# Recognition of a SecB surface by a designed minibinder

The surface covered by this binder consisted mainly of β-strands from the preprotein translocase subunit SecB of Staphylococcaceae, with helices along one side. It mixed nonpolar valine, leucine and isoleucine side chains with lysines, glutamates and asparagines.

Target sequence: MKDNYHIQLNNFELQAMNFMKKKKYNNEISKLEPNYKVLIKKGDGSIKEGILVVTLENDFFDMKVIVKGQFENINGENIENETLSKLIVPLLLPLTRPIIHNQLIQSGINDLLLPTIDIQRYINSND

Starting binder, 63 residues: MSPYAVLANYLSPGSTFREAYERIERDAESGRLSPEERAAALAALELLDEHEPHDFPNRRRRR

The predicted pose of the binder on its target:
């Protein structure tokens, strides 16, 4: 796989945190099942905007989180959107985890964590 | 003050931006969204439309 290892995250912003508690959590969920949606701003350049949308939906609550990152290829070359698409989750999710965790704790949901992502498997899934 | 706050409620894992637009308009017509909420959601949807979606393998395929 050709990789742009020179790509770094310059800026991270929380755009939305929507949470709705549906009923009192009773520990019936053994793990969270997030959905991730990846969006990359159209166009060419060595600086690109990427958006990560995280959705958690279950019987006890709904949560939607939108975060935005600015990415730069520090060698000054164009960022290939396909390459960046594989990096959005590995680069943005670690910063998003504490935001999600804090919301859950404040909502009385203390024992659920986002599952870890096997980044090697994720990167290799398109080989 | 984010333009995405209202829109986030219309972003479903399996839906397109066109479907989100249609739901926003339907809720606005029924009074479930104020005119200000509608304007914010549509402005945010225009911002998202400046992006291209890329698939992420969220879970195993069903058979």
């Amino acid at each position: 796989m050709k990789d742009n290892y020179h790509i770094q995250l310059n800026n991270f912003e929380l755009q939305a945190m929507n949470f709705m508690k549906k009923k009192k959590y009773n520990n019936e969920i053994s793990k969270l099942e997030p959905n991730y949606k990846v969006l990359i701003k159209k166009g060419d350049g060595s600086i690109k905007e990427g958006i990560l949308v995280v959705t958690l939906e279950n019987d006890f609550f709904d949560m939607k989180v939108i975060v935005k990152g600015q990415f730069e290829n520090i060698n000054g070359e164009n960022i290939e959107n396909e390459t960046l698409s594989k990096l959005i989750v590995p680069l943005l999710l670690p910063l998003t985890r504490p935001i999600i965790h804090n919301q859950l704790i404040q909502s009385g949901i203390n024992d659920l964590l986002l599952p870890t992502i096997d980044i090697q498997r994720y990167i290799n899934s398109n080989d | 003050m984010s333009p995405y706050a209202v829109l986030a409620n219309y972003l479903s894992p399996g839906s397109t931006f066109r479907e989100a637009y249609e739901r926003i308009e339907r809720d606005a017509e029924s009074g479930r969204l104020s005119p200000e909420e509608r304007a914010a959601a549509l402005a945010a949807l225009e911002l998202l439309d400046e992006h291209e979606p890329h698939d992420f393998p969220n879970r195993r395929r069903r058979r």

All structures and binding changes described here were predicted by computation, and none was observed experimentally.

In the starting design, the binder's first helix laid Y4 against target Q15 and I66, and the following loop reached target N35, T55 and K64. Binder E50, E52 and H54, in and just before a short strand, paired their backbones with target K42, I40 and V38. Each candidate was made from the running best, initially this design, and compared with it. Edits always refer to binder residues.

## L11->I/E50->D

Our model estimated that L11->I/E50->D diminished binding. In the loop after the first helix, isoleucine kept the backbone hydrogen bond to target K64 and added contact with target K37. At the end of the third helix, aspartate still touched target K41 but lost the salt bridge to it. The shorter acid may have been responsible, although neither edit was tested alone.

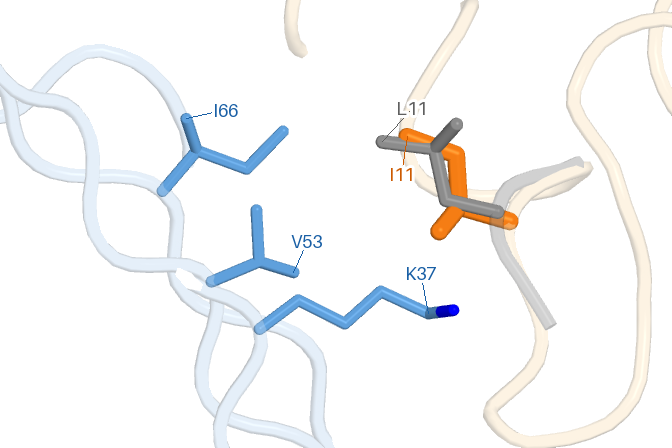
L11->I beside target K37, V53 and I66, with the old side chain in gray, the new one in orange and target residues in blue. In every panel, a dashed line is a polar contact in that particular model; the description keeps to bonds found in a majority of the models.

## H51->Y/P53->Q

Between the running best and the H51->Y/P53->Q variant, the better predicted binder was the variant. In the binder's strand, tyrosine preserved histidine's contacts with target L39, I40, K41 and I51 and its hydrogen bond to target E49, while also resting against that glutamate. Glutamine settled against target L39, which proline had only grazed. Closer packing or the removal of a strand proline could explain the gain. Both edits were carried forward.

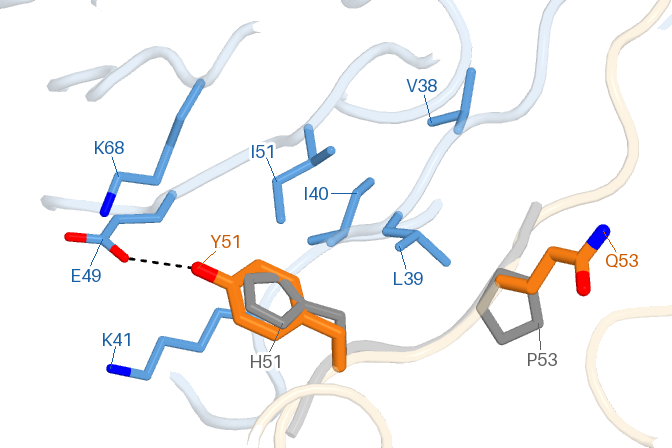
H51->Y/P53->Q among target V38, L39, I40, K41, E49 and I51.

## Y51->N/H54->R

In this model, Y51->N/H54->R appeared to leave the binder about as good at binding as before. Asparagine lost the ring's contacts. Arginine kept the backbone pairing with target V38 but left target I40, N81 and S85 to hydrogen-bond with target N126. The binder also shifted on the surface, so new contacts may have offset the losses.

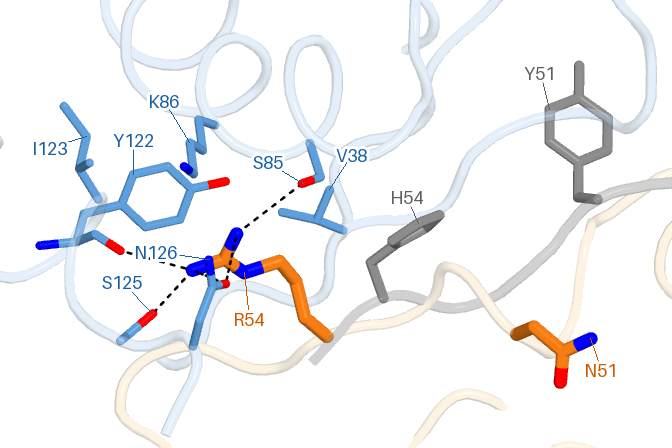
Y51->N/H54->R with target V38, S85, Y122 and N126.

## Y51->Q/P57->Y

Predicted binding with Y51->Q/P57->Y worsened sharply. The edits removed the strand tyrosine that covered target L39 and I51, along with the tail proline that touched target Y122. The variant could not be placed reliably, so its contacts offered no explanation.

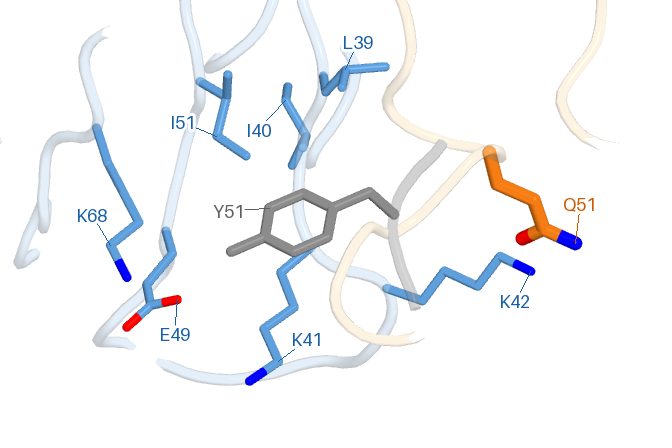
Y51->Q, with the variant laid onto the earlier pose, near target L39, K41, E49 and I51.

## N9->W/L11->G

The pair N9->W/L11->G weakened computed binding to the target. Tryptophan in the first helix gave up the hydrogen bond to target N18, and glycine in the loop lost the backbone bond to target K64. Binder A8 lost its bond to that lysine too, suggesting that glycine's flexibility had loosened the segment.

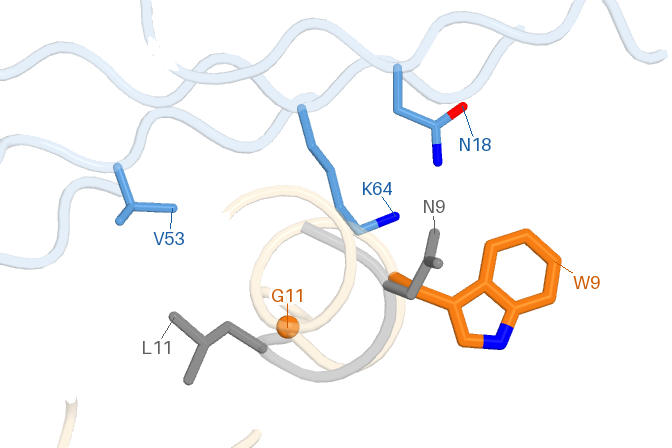
N9->W/L11->G beside target N18, V53 and K64.

## F17->W/H54->N

The F17->W/H54->N form was predicted to grip the target about as tightly as the running best. In the second helix, tryptophan extended the contact from target L39 to K37 and V53 and hydrogen-bonded to the target V38 backbone. Asparagine preserved the strand pairing but withdrew from target I40, N81 and S85. Gain and loss may have cancelled.

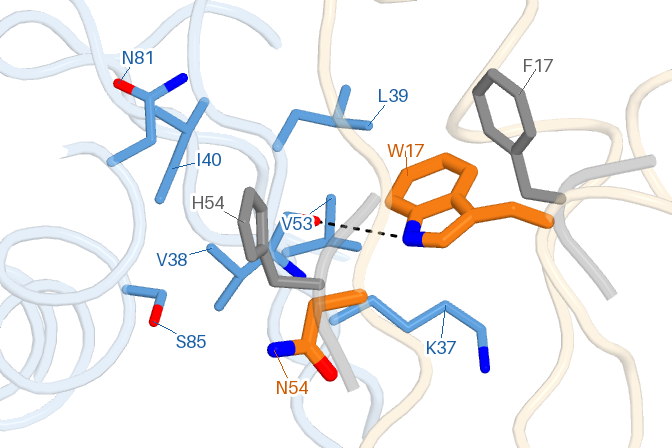
F17->W/H54->N among target K37, V38, L39, I40, V53 and S85.

## N9->E/P57->D

Our model estimated that N9->E/P57->D left binding essentially unchanged. Glutamate lost the hydrogen bond to target N18, and aspartate in the tail lost proline's contact with target Y122. Neither interaction therefore seemed essential.

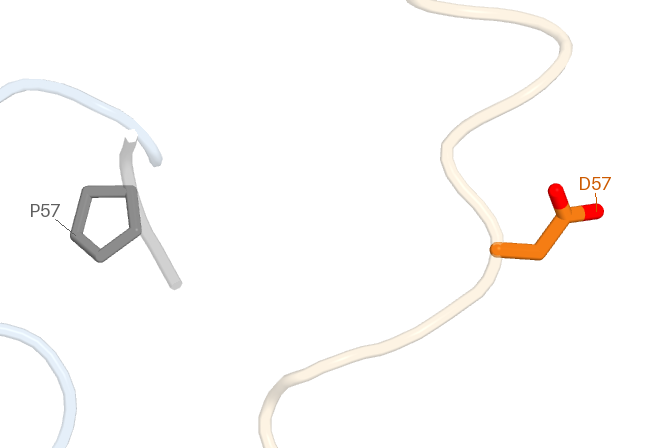
P57->D, with the old binder laid onto the new pose and no target residue near enough to draw.

## Y4->D/Y51->W

Of the running best and the Y4->D/Y51->W variant, the running best was by far the better predicted binder. Binder Y4 had lain against target Q15, I51 and I66 and hydrogen-bonded to target K68. Aspartate would cover that partly nonpolar patch poorly, and tryptophan might crowd the strand site beside target E49. No dependable pose emerged to support either explanation.

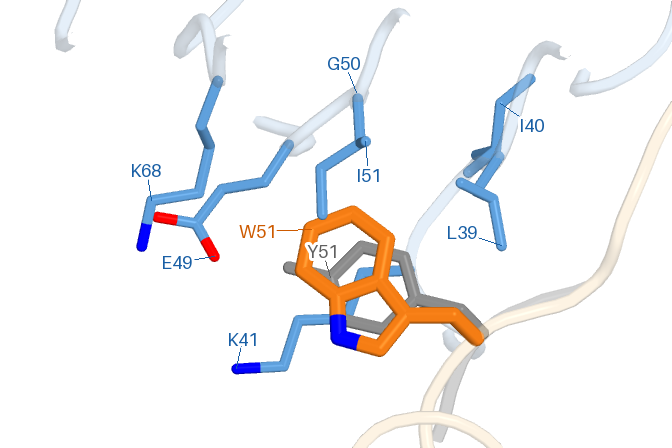
Y51->W beside target L39, K41, E49, I51 and K68.

## E50->Y/Y51->E

In this model, E50->Y/Y51->E left the binder much worse at binding, with no trustworthy bound arrangement. Binder E50 had paired with the target K42 backbone, while Y51 had hydrogen-bonded to target E49. An acid replacing that ring would lose nonpolar contact and might repel the target glutamate, though the effect of its edited neighbour remained unknown.

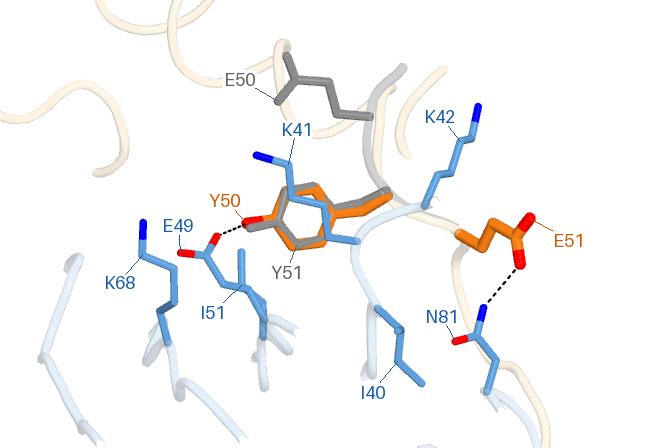
E50->Y/Y51->E near target K41, K42, E49 and I51.

## A5->G/Y51->Q

Modelled binding with A5->G/Y51->Q fell steeply, and the binder's placement was again uncertain. Binder A5 had only brushed target A16, although glycine could have destabilized the first helix. Both candidates containing Y51->Q had fared badly, which cast suspicion on the glutamine without isolating it.

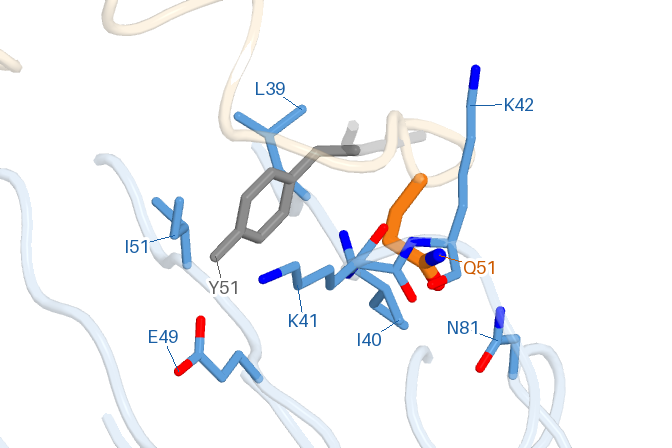
Y51->Q, with the variant superimposed on the earlier pose, beside target L39, K41, E49 and I51.

## P57->A

The single edit P57->A left predicted binding about as it was. Alanine made no lasting contact where proline had met target Y122. This tolerance in the tail suggested that the earlier loss with Y51->Q/P57->Y owed little to removing proline.

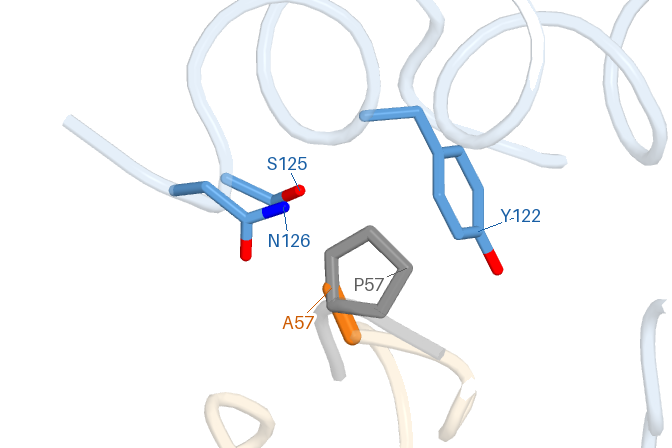
P57->A near target Y122, S125 and N126.

## A8->Y/F17->Y

The A8->Y/F17->Y form was predicted to grip the target far less tightly. In the first helix, Y8 kept the backbone bond to target K64, leaned on that lysine and hydrogen-bonded to target N18. In the second, Y17 touched target K37 as well as L39. These added contacts did not explain the loss; crowding at the former alanine was one possibility.

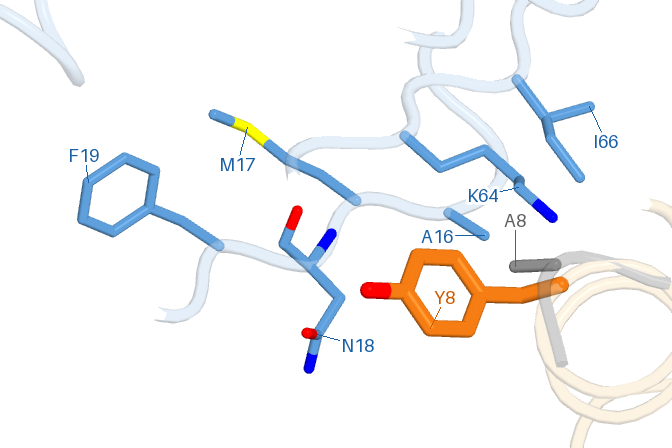
A8->Y among target A16, N18, K64 and I66.

## Y4->T/P57->T

Our model estimated that Y4->T/P57->T greatly diminished binding. Binder T4 still touched target Q15 and I66 but no longer reached target I51 or K68. In the tail, T57 met target N35 instead of Y122. Since position 57 had tolerated other replacements, losing the long aromatic side chain at position 4 was the likelier cause.

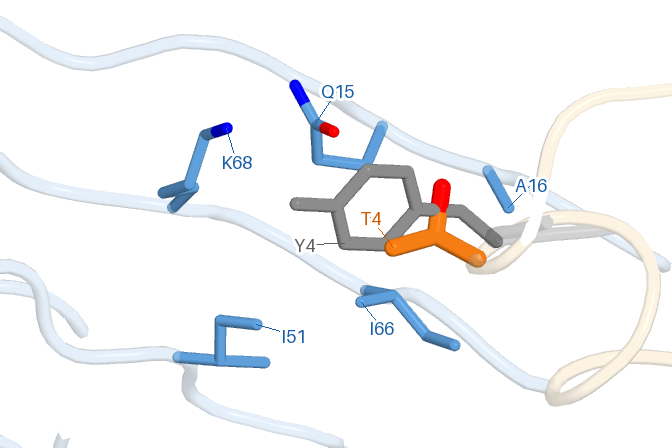
Y4->T beside target Q15, I51, I66 and K68.

## S15->F/R59->L

Between the running best and the S15->F/R59->L variant, the model had no clear preference. Both edits lay in loops. Phenylalanine lost serine's backbone bond to target K37, whereas leucine found nonpolar partners, target Y36 and I117, where arginine had held none. The two effects may have balanced.

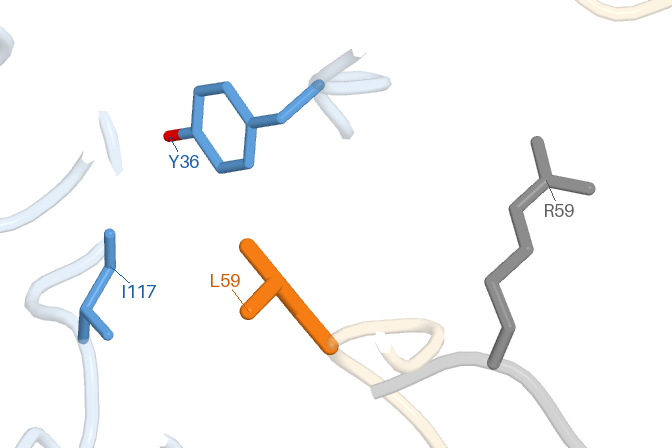
R59->L near target Y36 and I117, with the old binder laid onto the new pose.

## Y4->E/L48->F

In this model, Y4->E/L48->F appeared to leave the binder far worse at binding. Glutamate retained contact with target I51 but lost target Q15, I66 and K68. In the third helix, phenylalanine gave up leucine's marginal contact with target L39, and the nearby bond from binder Y51 to target E49 disappeared. The result again suggested a need for Y4.

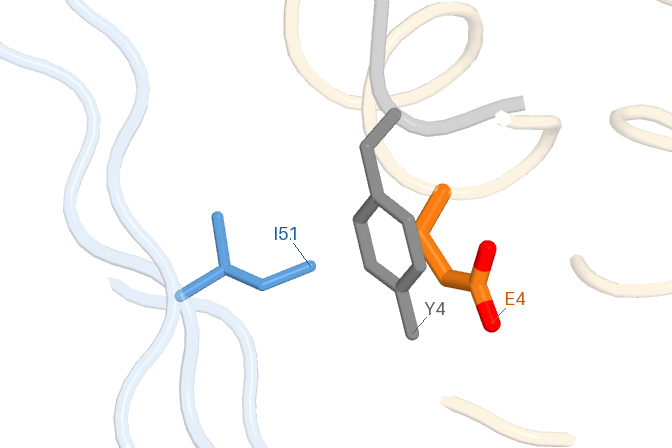
Y4->E beside target I51, with the old binder superimposed on the new pose.

## N9->R/P13->S

Predicted binding with N9->R/P13->S improved. Arginine exchanged the hydrogen bond to target N18 for a backbone bond to target K64. In the loop, serine stayed against target N35 and T55 and hydrogen-bonded to target E57 through both backbone and side chain. Proline has neither an amide hydrogen nor a hydroxyl to offer a carboxylate, making serine a plausible contributor. Both edits were carried forward.

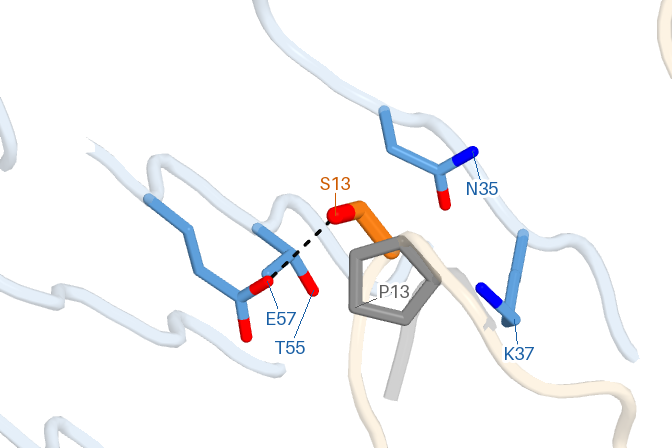
P13->S among target N35, K37, T55 and E57.

## Y51->H

The reversion Y51->H left computed binding much the same. Histidine reproduced tyrosine's contacts with target L39, I40, K41 and I51 and its hydrogen bond to target E49. Either polar ring apparently suited the site, hinting that P53->Q had contributed to the earlier gain. The running best kept tyrosine.

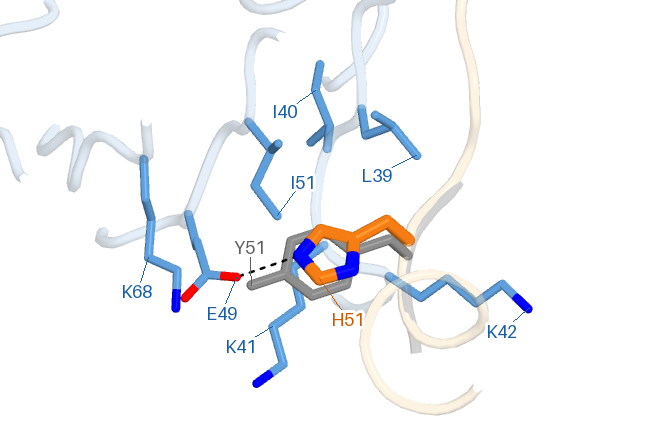
Y51->H beside target L39, I40, K41, E49 and I51.

## L11->Q

The L11->Q form was predicted to grip the target more tightly. Glutamine preserved the loop's contact with target V53 and backbone bond to target K64, and added a hydrogen bond to target K37. Its methylene groups probably stood in for leucine while its amide engaged the lysine. Nearby, binder L7 and A8 gained contact with target I66, although A8 and R9 lost their bonds to target K64. The edit was carried forward.

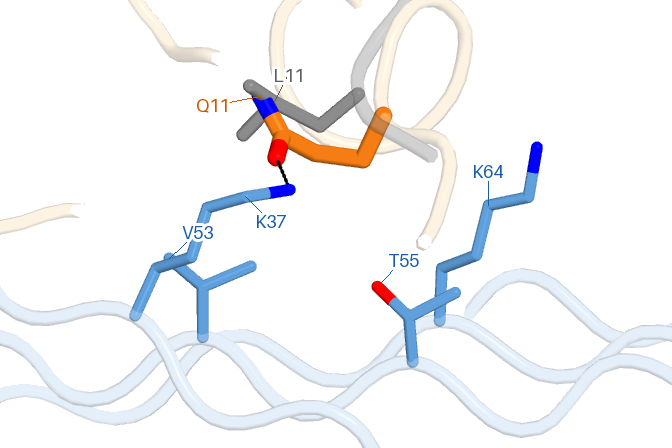
L11->Q among target K37, V53, T55 and K64.

## E52->D/N58->Y

Our model estimated that E52->D/N58->Y diminished binding. In the strand, aspartate kept the backbone pairing with target I40 and the hydrogen bond to target N81, but rested against target K42 rather than N81. Tyrosine, replacing an unengaged tail asparagine, only skimmed target P34 and R121. These small differences did not clearly explain the loss.

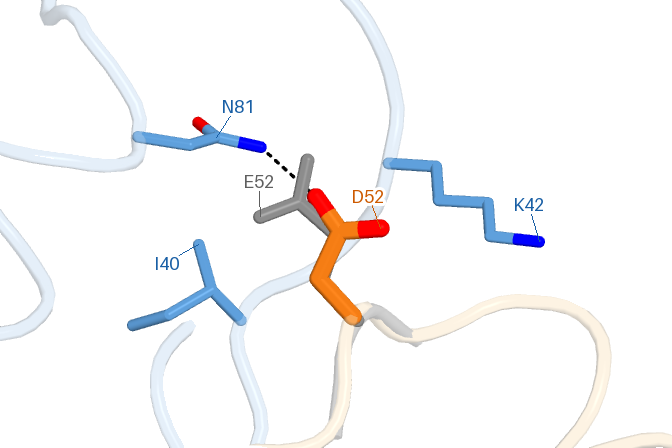
E52->D beside target I40, K42 and N81.

## The resulting design

The overall best combined N9->R/L11->Q/P13->S/H51->Y/P53->Q. It was predicted to bind far better than the starting design, and its interface was modelled with confidence.

Final sequence: MSPYAVLARYQSSGSTFREAYERIERDAESGRLSPEERAAALAALELLDEYEQHDFPNRRRRR

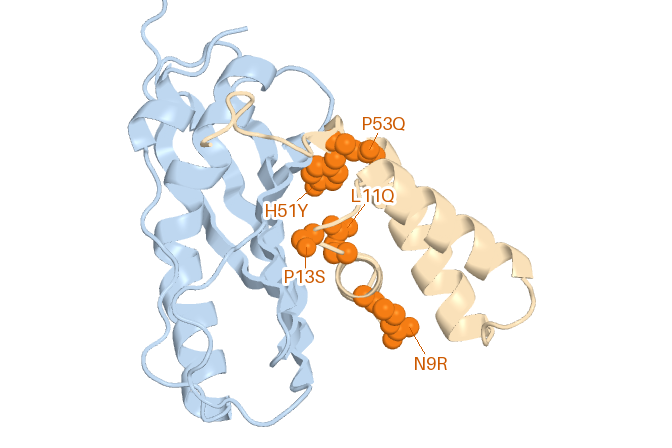
The final complex, with the target in pale blue, the binder in pale orange and side chains that differ from the start as orange spheres.

## What SecB wanted from a binder

The predictions favored a binder strand paired with the backbone of target V38, I40 and K42. At binder position 51 they favored tyrosine or histidine, rings able to cover target L39 and I51 while hydrogen-bonding to target E49. Glutamine, glutamate and tryptophan there accompanied large losses, and asparagine was tolerated in a shifted pose alongside H54->R. Glutamine at position 53 added contact with target L39, whereas candidates that shortened binder E50 or E52 to aspartate fared worse.

In the first helix, the predictions favored keeping Y4 near target Q15 and K68 and a small residue at position 8, although this evidence came from paired edits. In the following loop they favored polar side chains matched to target charges: Q11 for target K37, the only gain traced to a single edit, and S13 for target E57. Isoleucine and glycine at position 11 accompanied losses.

Binder positions 9, 54 and 57 accepted several side chains. Adding aromatic bulk simply to make more contact was not a dependable route to stronger predicted binding.